User: How can a nanobody grip a surface where charged arginines lie among greasy phenylalanine, leucine and proline side chains? The target is a dTTP/UTP pyrophosphatase from the Terrabacteria group.

Target: MKRELVLASGSPRREALLRGLGLQFDVLRPQVDEVYDAQWPPGKIVRELARMKARWGAARRPRALVIGADTLVVVDRRILGKPSSPDEAVHMLMELQGRAHTVYSGVAVIDAVTGREETGFRATEVRMRPFSQDRAKAYVKTGEPMDKAGAYAIQGVGALLIDSISGDFWTVVGLPLGLLDGLLQTFDVGLFPDF

Starting nanobody: QVQLQESGGGLVQPGGSLRLSCAASGRIFRIEEMSWFRQAPGKEREFVAVAVWVGGNTFYADSVQGRFTVSRDDAKNTVYLQMNSLKPEDTAVYYCAIEADTEDGTYGEYWGQGTQVTVSS

The predicted pose of the binder on its target:
């Protein structure tokens, strides 16, 4: 029988990426305490947070293959979360402008029937263009940055802030599709159709 | 399949140094990260150090920060752990682990069998 797929994520961007592949799946919005040790390396943090979300979904859909994900922005060994205010968003952007930072995205896949769990992550280096505080303020006024780690999106208006990337683009969006496919293949599920 | 081989463990006096190596073999497309863990008798396995492929980023457990250095040689699919100023508390079996894409298009986590490090007079 075709496996029931569930995306355990509150991110419209992750949902859109999977919908763009033509997949049929349900979405659940996880309600988990995102607890982690700040001393963990970022790759471990994103994998564990993705796992927590996938576990939350698997408990609620006991016949599903459940996908969880998480995304972190790291500069100078510090994690930048979602801004709590427009002023904080501007501060984050001025910290990032004209330099490189690393985006980590973790993925978890859990087979709720067997309890098998697989996780992985991707890291992508992002270099921002130099820009003034006035440009950062203008960007923040769009509202686009307020629900995003590091106060920016690589798509949409935030694309104008980016100089270059080295690595997986989809990691920066929030769901590394190649990694997800590689994990799903270990469950005999593929995102790419067989010919 | 992917296999890991650690080497370089042994007996050393407090204050001494050791260099661990771990070579990965098999049909590997890319190693996303290479890590060291350790497990002392009767204790849980704990994180020691990691080298991430992107950006050359490295991270260390607080207990080894400043004394241990992780590095990787991607041409040889090998990770190293230089351990300086060793203490009796560093006595453990040291494991390497990798997360890698395979040439088959899958992604997995792989572990070595471990190498013993003993720090005592």
């Amino acid at each position: 029988m075709k496996r029931e797929l569930v995306l355990a994520s509150g991110s419209p961007r992750r949902e859109a990426l999977l919908r763009g592949l033509g997949l049929q799946f349900d979405v659940l919005r996880p309600q988990v305490d995102e607890v982690y040790d700040a001393q963990w390396p970022p790759g471990k943090i994103v994998r564990e947070l993705a796992r927590m979300k996938a576990r939350w979904g698997a408990a609620r859909r006991p016949r599903a293959l459940v996908i969880g994900a998480d995304t972190l922005v790291v500069v100078d060994r510090r994690i930048l979360g979602k801004p709590s205010s427009p002023d904080e968003a501007v501060h984050m952007l001025m910290e990032l402008q004209g330099r490189a930072h690393t985006v980590y995205s973790g993925v978890a896949v859990i087979d709720a029937v067997t309890g098998r769990e697989e996780t992985g992550f991707r890291a992508t280096e992002v270099r921002m263009r130099p820009f003034s505080q006035d440009r950062a303020k203008a960007y923040v006024k769009t509202g686009e940055p307020m629900d995003k780690a590091g106060a920016y999106a690589i798509q949409g208006v935030g694309a104008l802030l980016i100089d270059s990337i080295s690595g997986d683009f989809w990691t920066v969006v929030g769901l590394p599709l190649g990694l997800l496919d590689g994990l799903l293949q270990t469950f005999d599920v593929g995102l790419f159709p067989d010919f | 399949q992917v296999q890991l081989q650690e080497s370089g463990g042994g007996l050393v006096q407090p204050g001494g140094s050791l260099r661990l190596s771990c070579a990965a073999s098999g049909r590997i497309f890319r190693i996303e990260e290479m890590s060291w863990f350790r497990q002392a008798p009767g204790k849980e396995r704990e994180f020691v150090a990691v080298a991430v492929w992107v950006g050359g980023n490295t991270f260390y457990a607080d207990s080894v920060q400043g004394r241990f250095t992780v590095s990787r040689d991607d041409a040889k699919n090998t990770v190293y752990l230089q351990m300086n100023s060793l203490k009796p508390e560093d006595t453990a079996v040291y494991y390497c682990a990798i997360e890698a894409d395979t040439e088959d298009g899958t992604y997995g986590e792989y572990w070595g069998q471990g190498t013993q490090v003993t720090v005592s007079s």

Model: The starting design offers acidic side chains to target Arg47 and Arg122, and aromatic rings to the nonpolar patches. All structures and outcomes here are computed, with none measured at the bench. Numbering runs sequentially along each chain, without an antibody scheme. Edits are always to the binder, and each variant is built on the best design so far, the template.

User: Binder Glu33, in CDR1, forms a salt bridge with target Arg47 and touches target Phe121. Binder Phe59, in CDR2, rests on target Pro41 and Pro42. Would Glu33Gly/Phe59Leu outcompete the template?

Model: No, it is predicted to lose heavily, with no reliable binding pose. Losing both a charge pair and a ring against the prolines may be responsible.

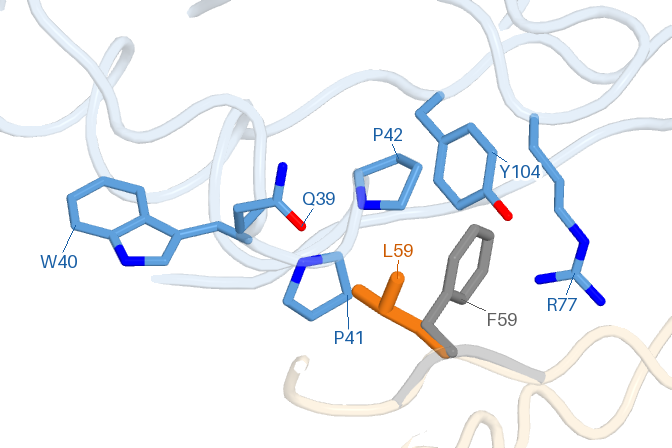
Phe59Leu overlaid on the template's pose near target Pro41 and Pro42, with the old side chain gray, the new one orange and target residues blue. These views use one predicted model apiece and draw its polar contacts as dashes; the description keeps to bonds found in a majority of the models.

User: In CDR3, Thr106 touches target Thr186, while Tyr107 lies against target Gly120, Arg122, Leu179, Gly182 and Leu183 and hydrogen-bonds to the target's Phe121 backbone. Is Thr106Ala/Tyr107Phe better, worse or the same?

Model: About the same in prediction, so the template stays. Ala106 makes no stable contact, and Phe107 meets target Arg47, Gly120, Phe121 and Leu179. Elsewhere, binder Glu33 loses its salt bridge while the framework gains contacts. The retained ring may preserve enough packing.

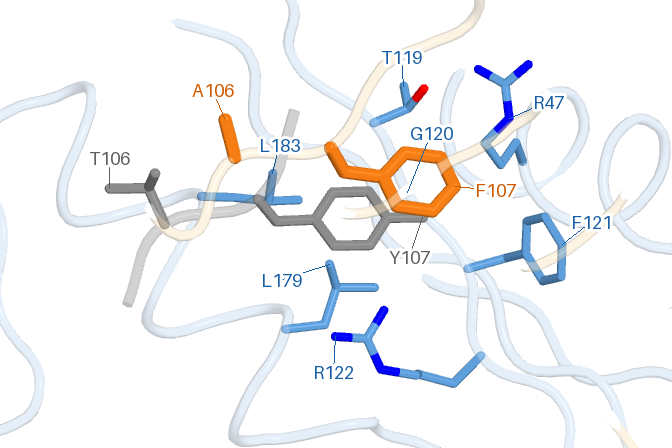
Thr106Ala/Tyr107Phe with target Arg47, Phe121 and Leu179.

User: Trp53Glu/Thr106Ala changes a CDR2 residue with no lasting contact, plus the threonine touching target Thr186. Does it bind more tightly?

Model: No, it is modelled to bind about as tightly and is not kept. Glu53 also finds no steady partner, and Ala106 grazes target Gly182. Neither original side chain seems essential.

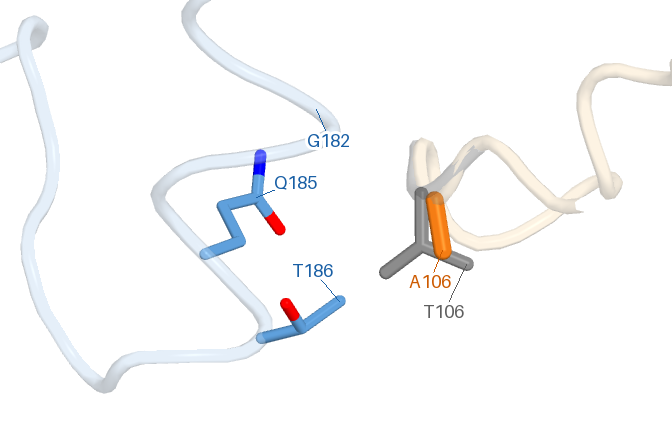
Thr106Ala near target Gly182 and Thr186.

User: Glu33Pro/Tyr107Asn replaces the partner of target Arg47 and the ring against target Leu179. Would it outcompete the template?

Model: No, it is expected to lose badly, and no trustworthy pose emerges. Proline may distort CDR1, and asparagine offers little nonpolar surface.

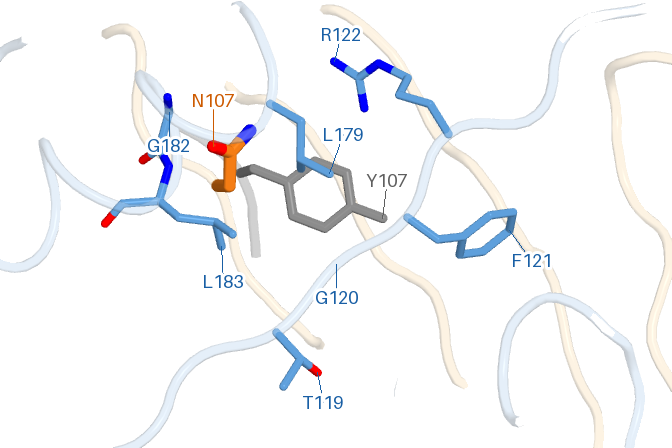
Tyr107Asn overlaid on the template's pose near target Phe121 and Leu179.

User: Binder Glu32 touches target Phe121, pairs with target Arg122 and hydrogen-bonds to the target's Ala123 backbone. How does Glu32Tyr/Glu33Ile, which also removes the acid facing target Arg47, compare?

Model: Far worse by prediction, with no dependable placement. Removing both acids plausibly leaves those arginines poorly compensated.

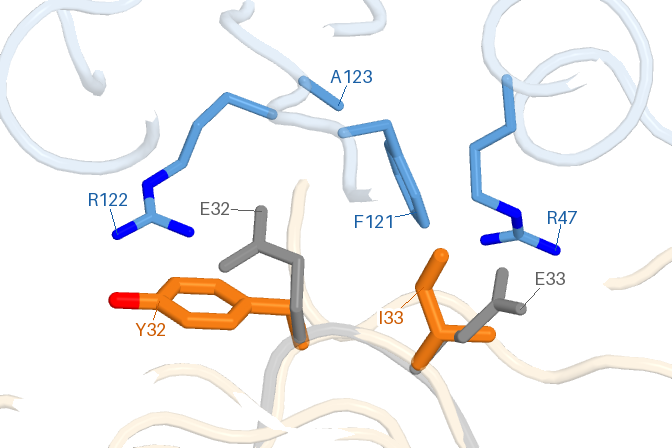
Glu32Tyr/Glu33Ile overlaid on the template's pose near target Arg47 and Arg122.

User: Glu33Ser/Asn57Leu replaces that acid facing target Arg47 and a CDR2 amide hydrogen-bonded to target Thr102 and Tyr104. Is binding tighter?

Model: Yes, predicted binding is tighter, and this becomes the template. Ser33 still touches target Phe121 without the salt bridge, while Leu57 only brushes target Thr102 and Tyr104. Those losses do not explain the gain. Perhaps serine eases crowding of negative charge, since binder Glu99 also pairs with target Arg47, but neither edit is tested alone.

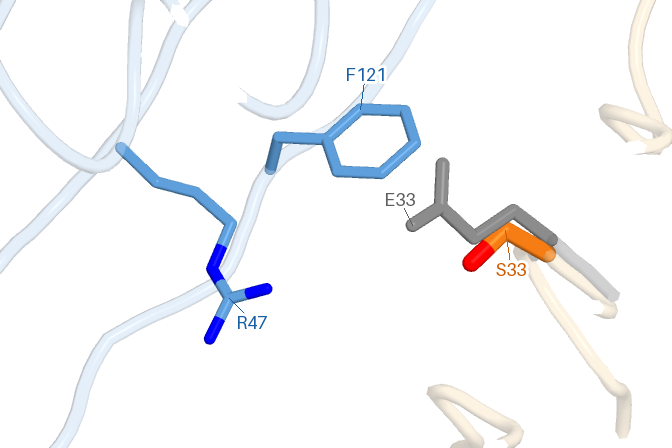
Glu33Ser beside target Arg47 and Phe121.

User: Would Glu32Ile/Ser33Thr, changing the acid paired with target Arg122 and the serine on target Phe121, beat the new template?

Model: No, it is predicted to fall far behind, without a settled pose. The lost salt bridge or the branching of both new side chains could be responsible.

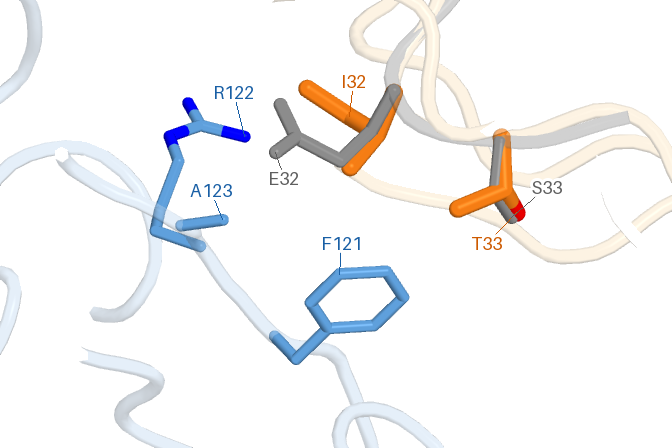
Glu32Ile/Ser33Thr overlaid on the template's pose near target Phe121 and Arg122.

User: Ser33Leu/Val54Ile enlarges the residues touching target Phe121 and Ala123, respectively. Better, worse or the same?

Model: Much worse, as computed, and its placement is uncertain. The added bulk may fit poorly against this target strand.

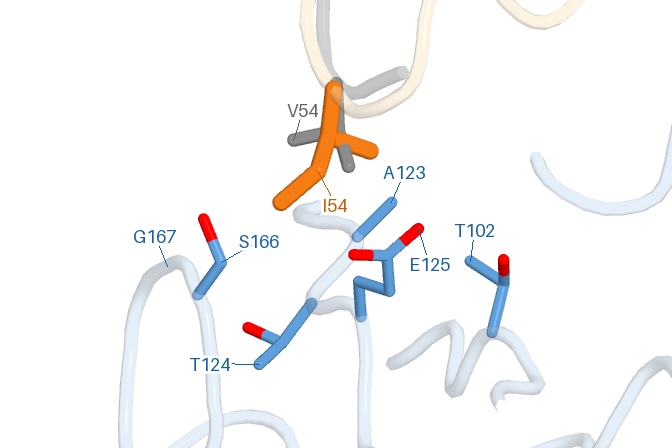
Val54Ile near target Ala123, Thr124 and Glu125.

User: In the template, Thr58 makes a backbone hydrogen bond to target Arg77, and Glu109 in CDR3 pairs with target Arg47. Does Thr58Ala/Glu109Asp bind more tightly?

Model: No, far less tightly in the model. Both interactions survive, although binder Tyr107 loses contact with target Arg122. The contacts do not explain so large a drop.

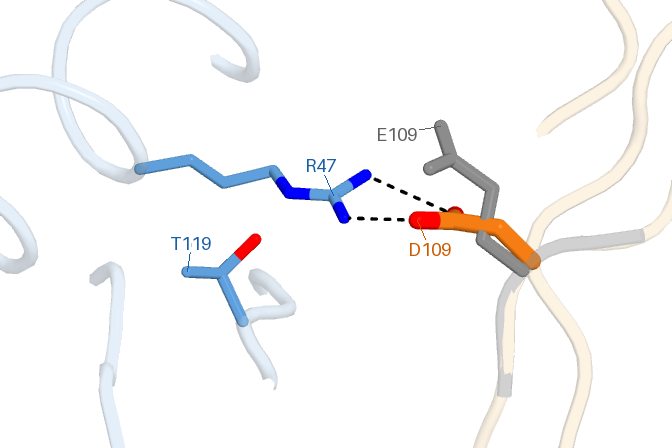
Glu109Asp near target Arg47 and Thr119.

User: Would Thr58Leu/Phe59Gly, at the positions meeting target Arg77, Pro41 and Pro42, win against the template?

Model: No, a heavy loss is predicted. Neither new residue holds a contact, and binder Val52 leaves target Phe121. This side of CDR2 probably loses its support.

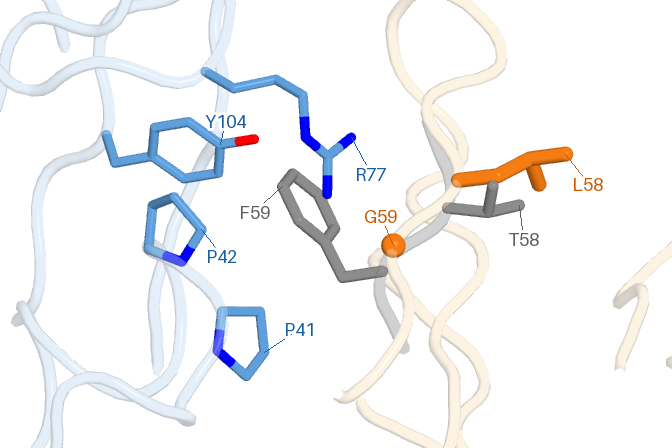
Thr58Leu/Phe59Gly near target Pro41, Pro42 and Arg77.

User: Ser33Tyr/Phe59Val alters the serine on target Phe121 and the ring on the target prolines. How does it compare?

Model: It is computed to be far worse, with no convincing pose. Tyrosine may crowd its site, while valine may be too short to cover the prolines.

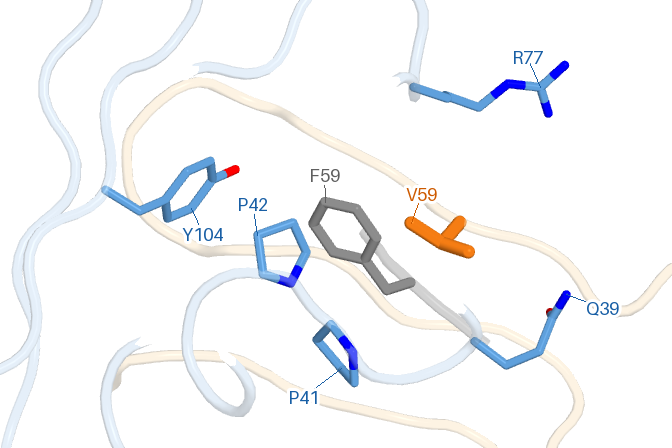
Phe59Val near target Pro41 and Pro42.

User: Phe59Tyr/Asp101Trp changes that same ring and a CDR3 acid paired with target Arg122. Is the grip tighter?

Model: No, the predicted grip is much weaker and the pose unresolved. Tyrosine keeps the ring, so suspicion falls on trading a salt bridge for bulk, though the added hydroxyl could also hurt.

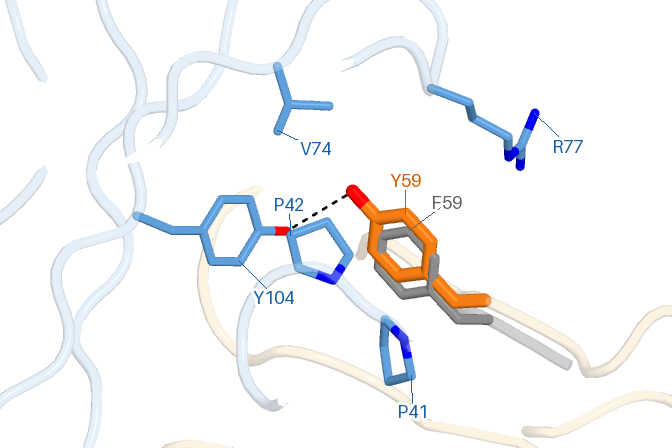
Phe59Tyr near target Pro41, Pro42 and Arg77.

User: Binder Arg30 sits near the like-charged target Arg122. Binder Tyr107, besides its packing, now shares a backbone hydrogen bond with target Gly182. Would Arg30Tyr/Tyr107Gly outcompete the template?

Model: No, it is expected to lose by a wide margin and cannot be placed reliably. Deleting the ring probably outweighs any relief from repulsion.

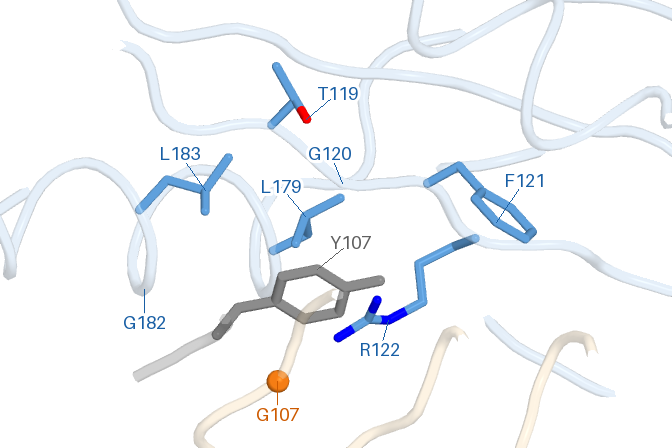
Tyr107Gly near target Phe121, Leu179 and Gly182.

User: Glu32Leu/Asp101Glu changes both acids paired with target Arg122. Is that better, worse or level?

Model: Far worse in prediction, with no firm pose. Leucine cannot form a salt bridge, and the longer glutamate may misplace the remaining charge.

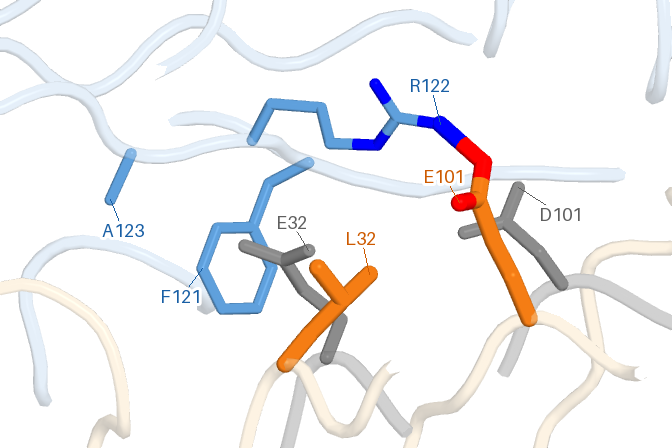
Glu32Leu/Asp101Glu around target Arg122.

User: Does Phe59Leu/Tyr107Asp, replacing the rings against target Pro41 and Leu179, bind more tightly?

Model: No, modelled binding is far weaker, and no clear arrangement emerges. Besides the lost packing, burying aspartate beside leucines is probably costly.

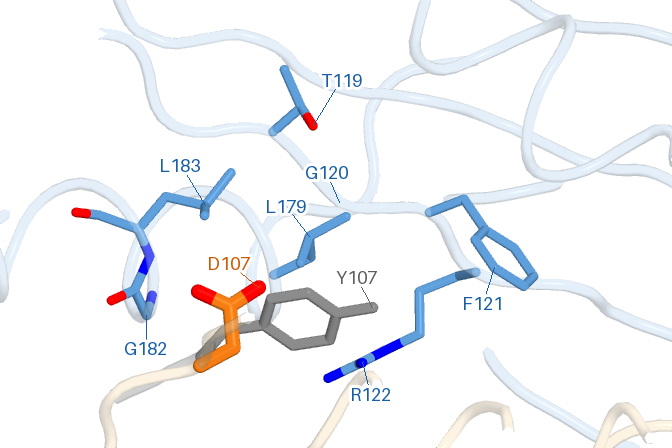
Tyr107Asp overlaid on the template's pose near target Leu179 and Leu183.

User: Binder Glu99 pairs with target Arg47 and touches target Phe121, while binder Thr106 meets target Thr186. Would Glu99Gln/Thr106Lys come out ahead?

Model: No, it is predicted to trail badly, without a credible pose. Removing an acid and adding a positive charge likely suits this arginine-bearing surface poorly.

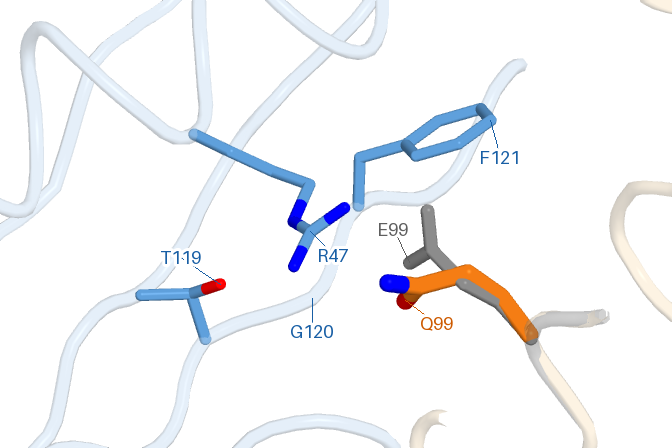
Glu99Gln overlaid on the template's pose near target Arg47 and Phe121.

User: How does Thr58Ile/Tyr107Leu compare, changing the residue bonded to target Arg77 and the ring beside target Leu179?

Model: Much worse, by computation, with its position in doubt. Leucine may be a poor substitute for a flat ring, although Ile58 could share the blame.

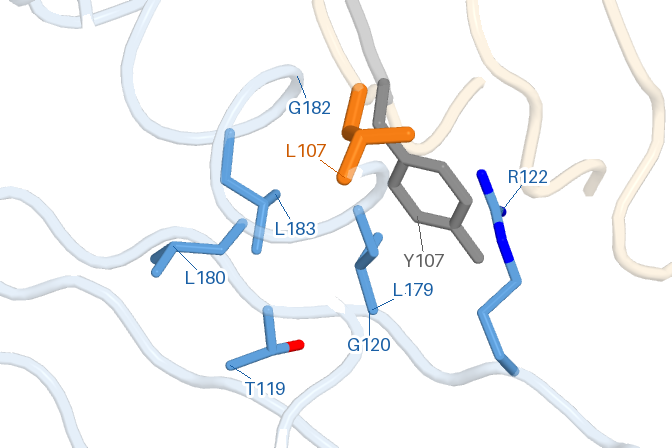
Tyr107Leu overlaid on the template's pose near target Gly120 and Leu179.

User: Binder Gly55 has no stable contact, and Leu57 only skims target Thr102 and Tyr104. Does Gly55Ala/Leu57Asn bind more tightly?

Model: Yes, tighter binding is predicted, and it becomes the template. Asn57 regains its hydrogen bonds to both residues, and Ala55 lightly touches target Glu125. The amide plausibly suits those hydroxyls, and alanine may steady the loop, but their contributions are not separated.

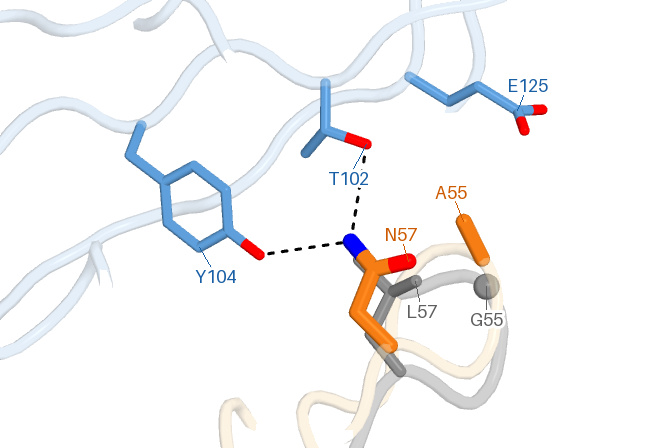
Gly55Ala/Leu57Asn with target Thr102, Tyr104 and Glu125.

User: Which design is best overall?

Model: That template, which is predicted to bind far better than the start and has a confidently modelled interface. With Asn57 restored, its net edits are Glu33Ser/Gly55Ala.

Final nanobody: QVQLQESGGGLVQPGGSLRLSCAASGRIFRIESMSWFRQAPGKEREFVAVAVWVAGNTFYADSVQGRFTVSRDDAKNTVYLQMNSLKPEDTAVYYCAIEADTEDGTYGEYWGQGTQVTVSS

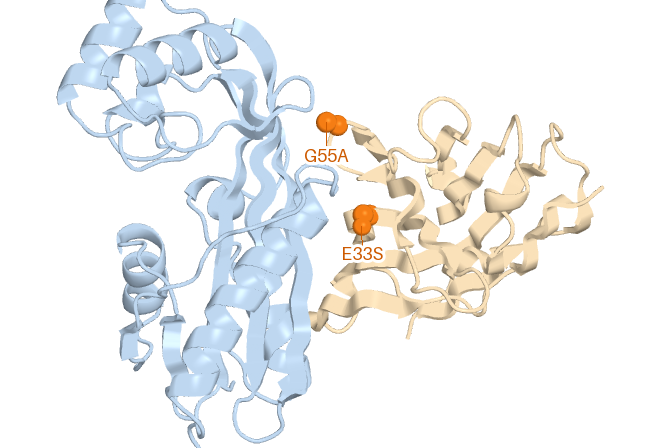
The final complex, with the target pale blue, the binder pale orange and the Glu33Ser/Gly55Ala side chains as orange spheres.

User: What does this target want from a binder?

Model: Since the edits come in pairs, preferences at single positions are inferences. The predictions favor acids at binder positions 32 and 101 for target Arg122, and glutamates at 99 and 109 for target Arg47. They favor an aromatic ring at 107, between the target's Phe121 strand and Leu179 helix, and phenylalanine at 59 over target Pro41 and Pro42.

Around these, the preferred binder has a small, polar Ser33 against target Phe121, Ala55 near target Glu125, Asn57 bonded to target Thr102 and Tyr104, and Thr58 retained. Binder Trp53 and Thr106 appear more replaceable. The predictions argue against stripping either ring, removing the acids at 32, 99 or 101, or putting a bulky nonpolar side chain at 33.